# Fitting a helical minibinder to HU

The starting design is a 64-residue minibinder with three helices, set against the DNA-binding protein HU from Rhodobacterales. Its first helix lies across a largely nonpolar surface of the target, its third runs along the target's strands, and its second makes light contact near the target's N-terminus.

Target sequence: MGKLNYSGLIRAIAEETSQSQEAVKAVLSALTEQIIKAAEGGSDTTIPGLGVFKRSERAARKGRNPSTGVEIEIAASSSLSFKPAKAAKDRLNA

Starting binder: SISEEYKKPMVGFFAMPLAKAAKNKSERAKELVEETVEAMEKANTVEEIADIFNKGMEAIAKEQ

Structure prediction before any mutation:
């Protein structure tokens, strides 16, 4: 399901740009890697007209092992997040 | 609402970071990728897609 949608994106871009599907796939893979790498380094990636990819963090917190009652440290966690641009929302919600 | 022609490529692109996040993780993480993609395919707005994506990434990040 996700693979079919991705293949369709590659084909559409290849046709629009007159590039091979192989070249488009390589560029999209590199784009994805760079977005993730920037987020890991604490930098945002803004794609004009679409939105911003950034690192989202949850702070470290205290928890308790329910079996023992011993207090434990629950590590901070982070993930990639996306905030849509106003232009994207305006186009899609019109 | 979002048209299917625009939504399909958008969901396809967002599936890549989800899959990368689940790589070498539990089967539950892989199930979360599929659940997240399926939910995004049913979404009606860009905001819903973004929210589903963000929650999916967060859930996968917590998996072992």
């Amino acid at each position: 399901m996700g693979k079919l949608n991705y293949s369709g994106l590659i084909r559409a871009i290849a046709e629009e740009t007159s590039q091979s599907q192989e070249a488009v796939k390589a560029v999209l893979s590199a784009l994805t890697e760079q977005i993730i790498k920037a987020a890991e380094g604490g930098s945002d990636t803004t794609i004009p007209g679409l939105g911003v990819f950034k690192r989202s963090e949850r702070a470290a917190r205290k928890g308790r092992n329910p079996s023992t009652g011993v207090e434990i440290e629950i590590a901070a966690s982070s993930s990639l997040s996306f905030k849509p641009a106003k232009a994207a929302k305006d186009r899609l919600n019109a | 609402s979002i048209s299917e022609e625009y939504k399909k490529p958008m969901v396809g692109f967002f599936a890549m970071p989800l899959a990368k996040a689940a790589k070498n993780k539990s089967e539950r993480a892989k199930e979360l990728v599929e659940e997240t993609v399926e939910a995004m395919e049913k979404a009606n707005t860009v905001e819903e897609i973004a929210d589903i994506f963000n929650k999916g990434m967060e859930a996968i990040a917590k998996e072992q």

The binder's Phe13, Phe14 and Phe53 meet a hydrophobic patch that includes the target's Leu31, Phe53, Leu80 and Phe82. Around it, binder Lys20 forms a salt bridge with target Glu33, and binder Glu58 forms another with target Arg58. Every structure and binding effect here is predicted by computation, not measured in a laboratory.

Each mutant is built on the working design, meaning the best so far, and compared with it. All edits are to the binder.

## The third helix and its surroundings

Binder Glu41 hydrogen-bonds to target Asn5, Glu47 meets target Lys89 and Asn93, and Glu58 pairs with target Arg58. Is Glu41Gln/Glu47Met/Glu58Asp enhancing, neutral or detrimental to affinity?

The prediction is detrimental, and the mutant cannot be placed reliably on the target. Aspartate has a shorter reach than glutamate, and methionine gives up the carboxylate altogether, so polar contacts may suffer. No single edit can be blamed.

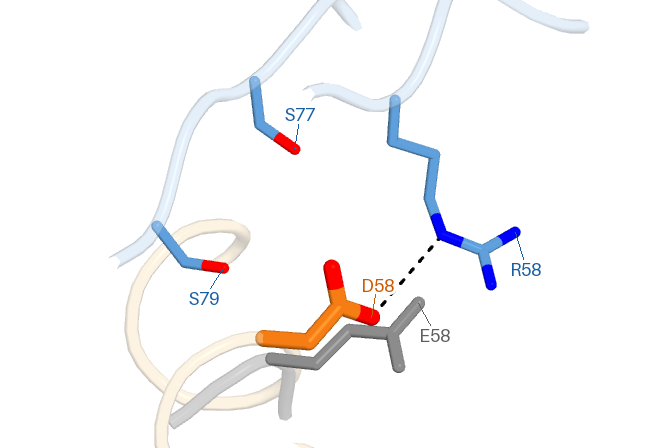
Glu58Asp is shown with the old side chain in gray, the new one in orange, and target Arg58, Ser77 and Ser79 in blue. Throughout, dashed lines are the polar contacts of just the one model drawn; the discussion ignores those that don't recur across predictions.

Binder Val11 only grazes target Asn5, while binder Phe53 lies against target Leu80, Ser81 and Phe82. Is Val11Phe/Phe53Met likely to gain or lose affinity?

It is predicted to lose a great deal, and no dependable arrangement emerges. A flexible methionine may cover the strand less well than a flat ring, though the added bulk at position 11 could also be responsible.

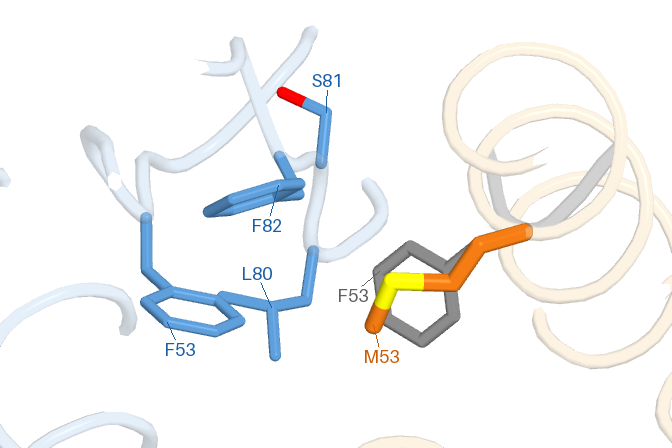
Binder Phe53Met is shown with target Phe53, Leu80, Ser81 and Phe82.

Binder Lys8 rests on target Asn5, and Lys62 sits near target Arg58. Does Lys8Arg/Lys62Leu cost us anything in binding?

No, it gains predicted binding and becomes the working design. Arg8 hardly reaches target Asn5, but Leu62 settles against target Ala75 and Ser77. Replacing a repulsion between positive charges with a packing contact is the likelier explanation, although the edits are not tested apart.

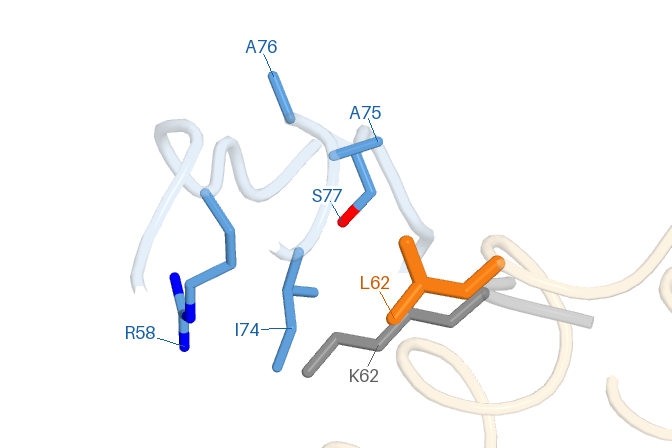
Lys62Leu is shown with target Arg58 and the stretch from Ile74 to Ser77.

## The central nonpolar surface

Binder Pro17 touches target Thr32 and Leu80, and Ala50 touches target Pro84. How would you classify Pro17Ile/Ala50Pro: enhancing, neutral or detrimental?

It is computed to be strongly detrimental, with no trustworthy model of the complex. One helix loses a proline as another acquires one. Proline restricts the backbone and lacks an amide hydrogen, so this pair of edits may alter how the helices sit together.

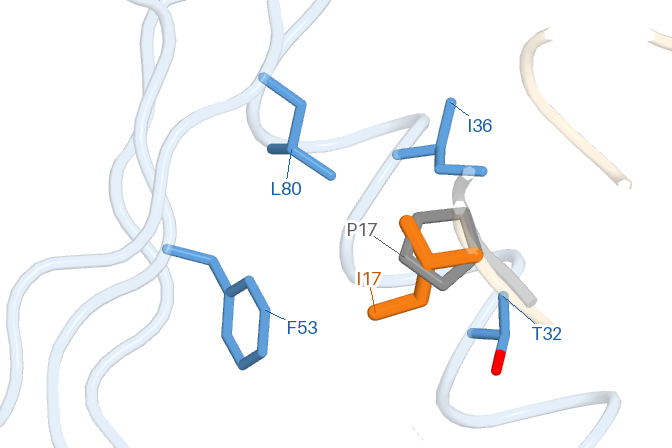
Pro17Ile is shown with target Thr32, Ile36, Phe53 and Leu80.

In the working design, Met16 lies against target Tyr6, Leu28 and Thr32, and Ala50 still meets target Pro84. Should Met16Leu/Ala50Pro gain affinity or lose it?

A large loss is expected, and the binding position is uncertain. Leucine stays hydrophobic but is shorter and branched. With a proline in the third helix, it may fit poorly in this particular sequence, but there are no contacts to confirm that.

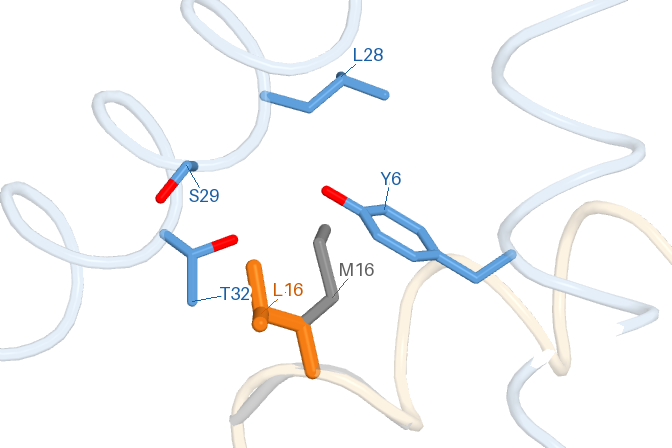
Met16Leu, laid onto the earlier design's pose, is shown with target Tyr6, Leu28, Ser29 and Thr32.

Binder Tyr6 leans on target Leu92, as Ala50 does on target Pro84. Is there a binding cost to Tyr6Gln/Ala50Pro?

Yes, the predicted cost is heavy, again without a reliable placement. Glutamine offers target Leu92 less nonpolar surface than tyrosine does. Suspicion also falls on Pro50, common to these three mutants, but each has a second edit and all share one parent sequence.

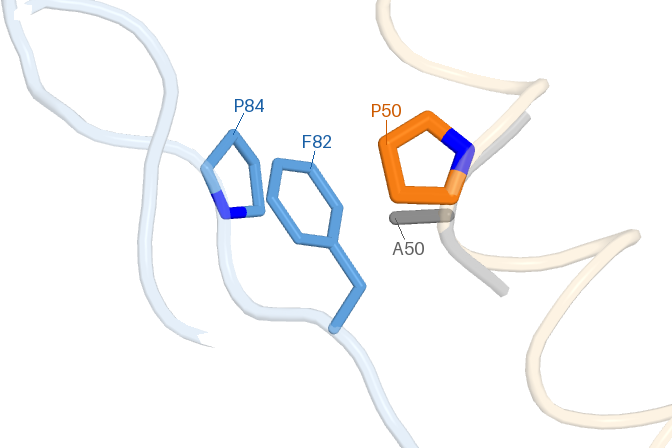
Ala50Pro is shown with target Phe82 and Pro84.

Binder Ser1 shares a backbone hydrogen bond with target Asn93, and Phe13 nestles among target Leu9, Leu31 and Phe53. Does Ser1Arg/Phe13Met enhance affinity, leave it alone or harm it?

It harms predicted affinity. Arg1 only brushes the target's C-terminus, and Met13 contacts target Leu50 in place of the ring's partners. Binder Met16 also loses target Leu28, and the two chains' Phe53 residues part. The ring may fill this patch better, though the missing hydrogen bond could matter too.

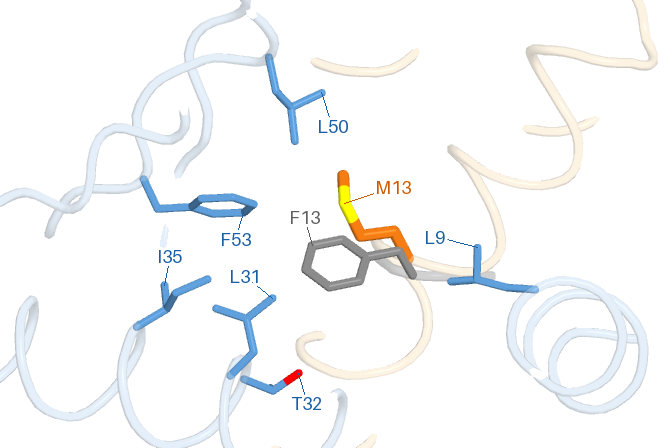
Phe13Met is shown with target Leu9, Leu31, Thr32, Ile35, Leu50 and Phe53.

Along the first helix, Tyr6 meets target Leu92, Phe14 meets target Phe53 and Phe82, and Met16 meets target Tyr6, Leu28 and Thr32. Is Tyr6Arg/Phe14Trp/Met16Ile likely to raise affinity or lower it?

Modelled affinity falls sharply, and no convincing complex results. Tryptophan may be too large for its site, arginine brings charge toward a leucine, and isoleucine branches close to the helix backbone. Any of these could contribute.

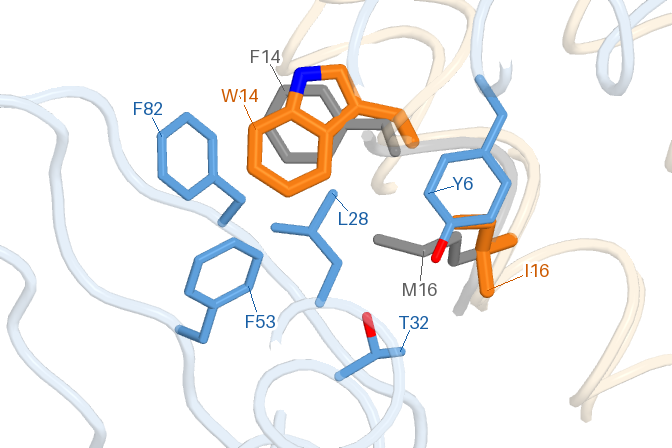
Met16Ile and Phe14Trp are shown with target Tyr6, Leu28, Thr32, Phe53 and Phe82.

Binder Pro9 now only skims target Leu9, while Glu41 keeps its hydrogen bond to target Asn5. Do we give up any binding with Pro9Ala/Glu41Ile?

Yes, binding is predicted to weaken. Ala9 is just as marginal a contact, Ile41 finds no lasting partner, and binder Phe53 separates from target Phe53. Isoleucine cannot replace the hydrogen bond, which may account for part of the loss.

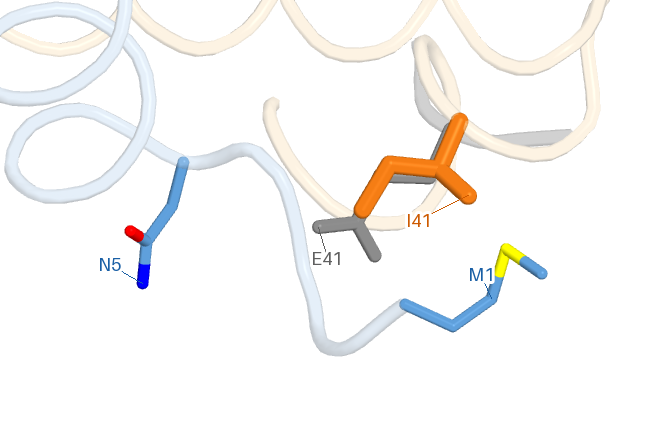
Glu41Ile is shown with target Met1 and Asn5.

Binder Phe14 sits against target Phe53 and Phe82, and Pro17 against target Thr32 and Leu80. Is Phe14Leu/Pro17Ile enhancing, neutral or detrimental?

The prediction is enhancing, and both edits enter the working design. Leu14 keeps both aromatic partners, while Ile17 reaches target Thr32, Ile36 and Phe53. Binder Ser3, Tyr6 and Met10 pick up target Leu92, Arg91 and Leu50, respectively, although some contacts go, including binder Ile2 with target Leu92.

A smaller residue at 14 and a larger one at 17, a helical turn apart, may let the helix seat more closely. Evidently Pro17Ile can belong to a better design, despite its earlier showing with Ala50Pro.

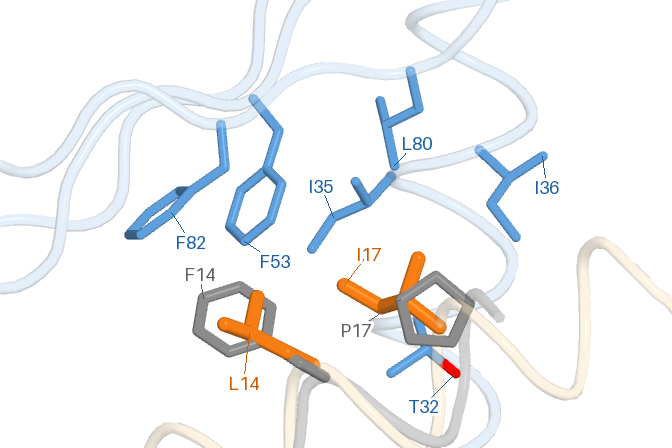
Pro17Ile and Phe14Leu are shown with target Thr32, Ile35, Ile36, Phe53, Leu80 and Phe82.

## The charged rim and its neighbors

Binder Glu34 makes a glancing contact with target Met1, and Glu47 now forms a salt bridge with target Lys89. Would you expect Glu34Ala/Glu47Lys to gain or lose affinity?

The computed loss is large. Neither new residue holds a steady contact, and small shifts elsewhere, such as binder Ala15 meeting target Tyr6, do not compensate. The charge reversal is the probable cause, since it replaces the partner of target Lys89 with a like charge.

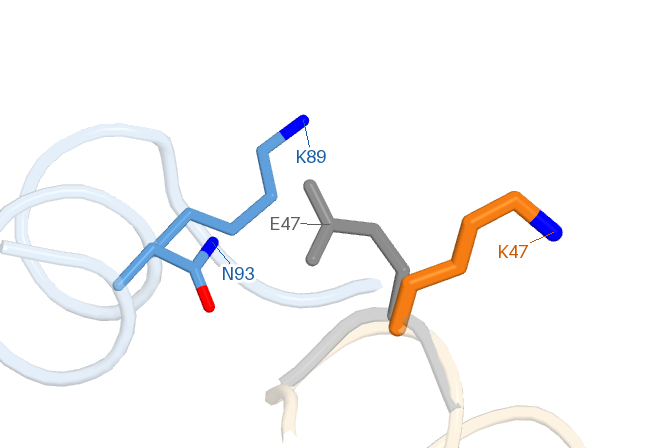
Glu47Lys is shown with target Lys89 and Asn93.

Those glutamates remain by target Met1 and Lys89 in the working design, and Leu14 touches target Phe53 and Phe82. Does Leu14Tyr/Glu34Met/Glu47Ser cost us binding?

Yes, predicted binding drops steeply, leaving the placement unresolved. Serine cannot preserve the salt bridge, and tyrosine brings bulk and a hydroxyl to a nonpolar site. Either might explain the result.

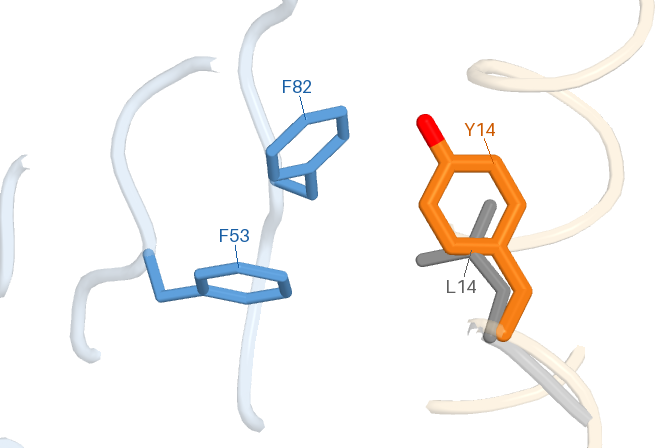
Leu14Tyr is shown with target Phe53 and Phe82.

Binder Val11 has no consistent target partner, and Glu58 bridges to target Arg58. Where does Val11Gly/Glu58Gln fall: enhancing, neutral or detrimental?

It is modelled as detrimental. Gly11 just reaches target Leu4, and Gln58 still contacts and hydrogen-bonds to target Arg58, but without the charge pairing. Binder Phe13 gains target Leu9 while losing target Thr32 and Ile47. Both the missing salt bridge and this shift in the core may count against it.

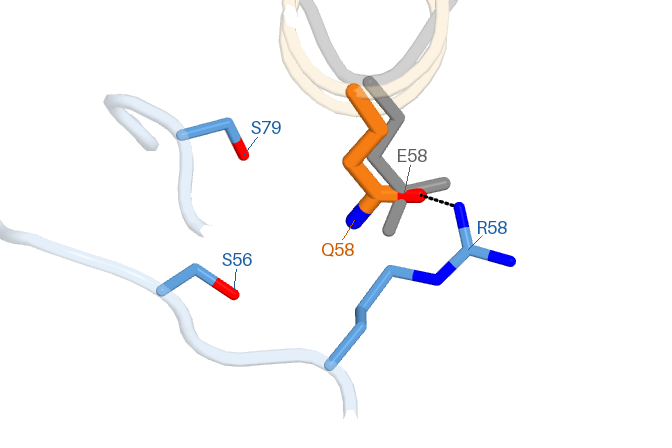
Glu58Gln is shown with target Ser56, Arg58 and Ser79.

Binder Tyr6 rests on target Arg91, while Lys20 hydrogen-bonds to target Ser29 and lies along target Thr32, Glu33 and Ile36. Is Tyr6Glu/Lys20Glu likely to gain or lose affinity?

It is predicted to lose affinity. Glu6 touches target Leu92, and Glu20 retains only target Ile36. Lysine's long, positively charged side chain probably suits the neighborhood of target Glu33 better, though removing the ring at position 6 may also hurt.

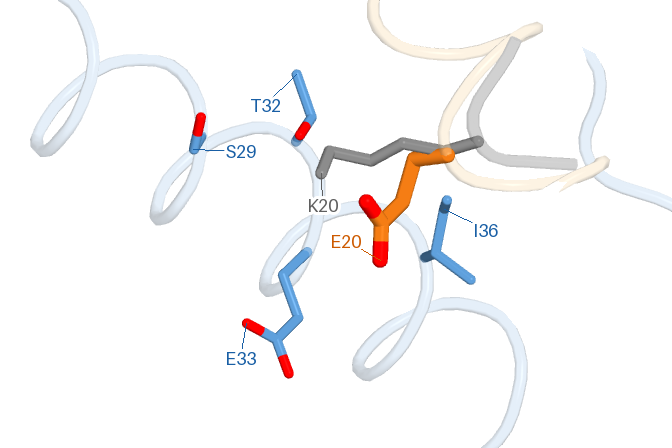
Lys20Glu is shown with target Ser29, Thr32, Glu33 and Ile36.

## Along the first and third helices

Binder Pro9 sits at the edge of contact with target Leu9, and Leu14 lies against target Phe53 and Phe82. Does Pro9Lys/Leu14Tyr carry a cost in binding?

Yes, a severe one is predicted, with no well-defined complex. Both Tyr14 mutants and the Trp14 mutant fare badly, which suggests limited room for large rings bearing polar groups. Each has companion edits, so this remains an inference.

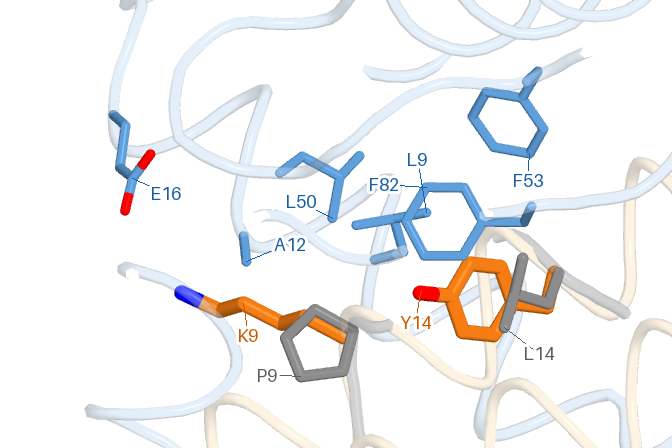
Leu14Tyr and Pro9Lys are shown with target Leu9, Ala12, Glu16, Leu50, Phe53 and Phe82.

Binder Ser3 touches target Leu92, Tyr6 touches target Arg91, and Val46 meets target Pro84, Lys89 and Leu92. Would you call Ser3Trp/Tyr6Phe/Val46Ile enhancing, neutral or detrimental?

The computed effect is detrimental. Trp3 and Ile46 keep their predecessors' partners, and Phe6 meets target Leu50 and Leu92. Binder Phe13, however, loses target Thr32, Ile47 and Leu50. Reshaping this end of the interface may pull the central ring out of its seat.

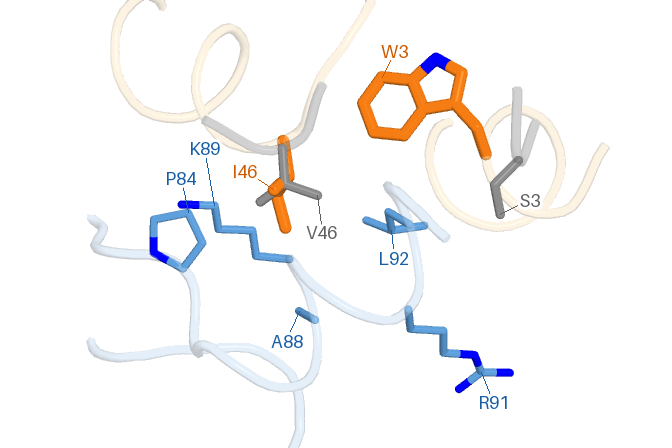
Val46Ile and Ser3Trp are shown with target Pro84, Ala88, Lys89, Arg91 and Leu92.

Binder Ala15 grazes target Tyr6, Met16 contacts target Tyr6, Leu28 and Thr32, and Ala50 meets target Phe82 and Pro84. Is Ala15Gly/Met16Leu/Ala50Pro likely to gain or lose affinity?

It is predicted to gain affinity, and it becomes the working design. Gly15 has no stable contact, Leu16 keeps target Tyr6 and Leu28, and Pro50 keeps target Pro84. Elsewhere, target Leu92 gains a contact from binder Ile2 and a backbone hydrogen bond with Ser3, and binder Val33 reaches target Leu4. Binder Val46 loses its packing against target Pro84, as does Glu47 against target Lys89.

Met16Leu/Ala50Pro gives a large predicted loss in the earlier sequence, so its effect appears to depend on Leu14, Gly15 or Ile17, alone or together. The contacts do not reveal which.

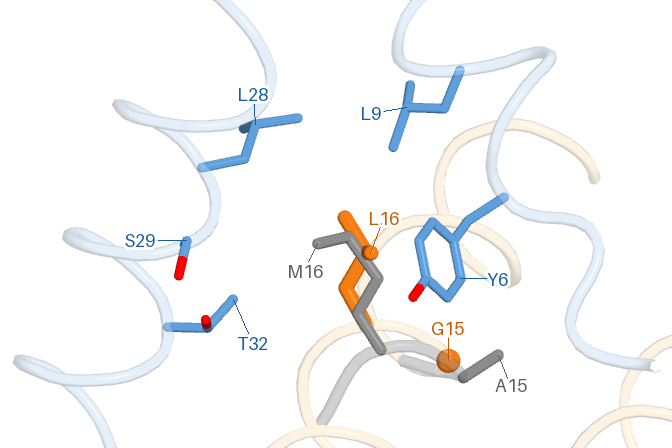
Met16Leu and Ala15Gly are shown with target Tyr6, Leu9, Leu28, Ser29 and Thr32.

## The whole interface

This working design is the best overall, carrying Lys8Arg/Phe14Leu/Ala15Gly/Met16Leu/Pro17Ile/Ala50Pro/Lys62Leu. Its predicted binding is far better than that of the start, and its interface is modelled with confidence.

Final binder: SISEEYKRPMVGFLGLILAKAAKNKSERAKELVEETVEAMEKANTVEEIPDIFNKGMEAIALEQ

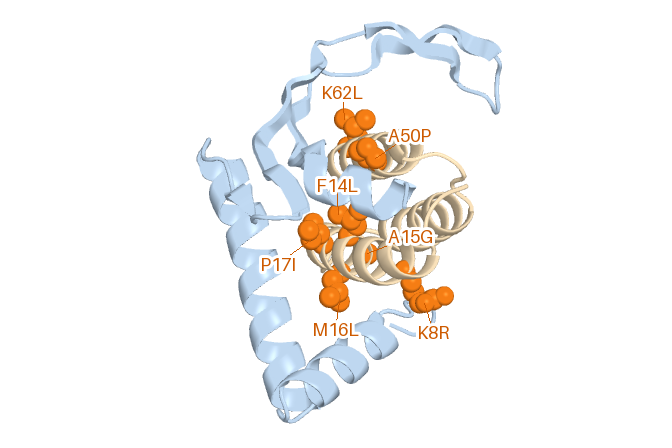
The final complex is shown with the target in pale blue, the binder in pale orange, and side chains that differ from the start as orange spheres.

What, then, does this target want from a binder? The predictions favor a continuous hydrophobic face. Binder Phe13 sits among target Leu31, Ile35, Ile47, Leu50 and Phe53, and binder Phe53 meets target Phe53 and Phe82. Medium-sized aliphatic residues at 14, 16 and 17 complete that face, while binder Ile2, Tyr6, Met10, Val46 and Ile49 gather around target Leu92.

At the rim, they favor complementary chemistry: lysine at 20 near target Ser29 and Glu33, glutamate at 58 for target Arg58, and uncharged leucine over lysine at 62. Binder Asn54 supplies a hydrogen bond to the backbone of target Phe82.

They disfavor mutants with methionine at binder 13 or 53, tyrosine or tryptophan at 14, or reversed charges at 20 or 47, though each verdict comes from combined edits. Proline at 50 is favored only alongside the remodelled first helix, so it is best judged together with the residues at 14 through 17.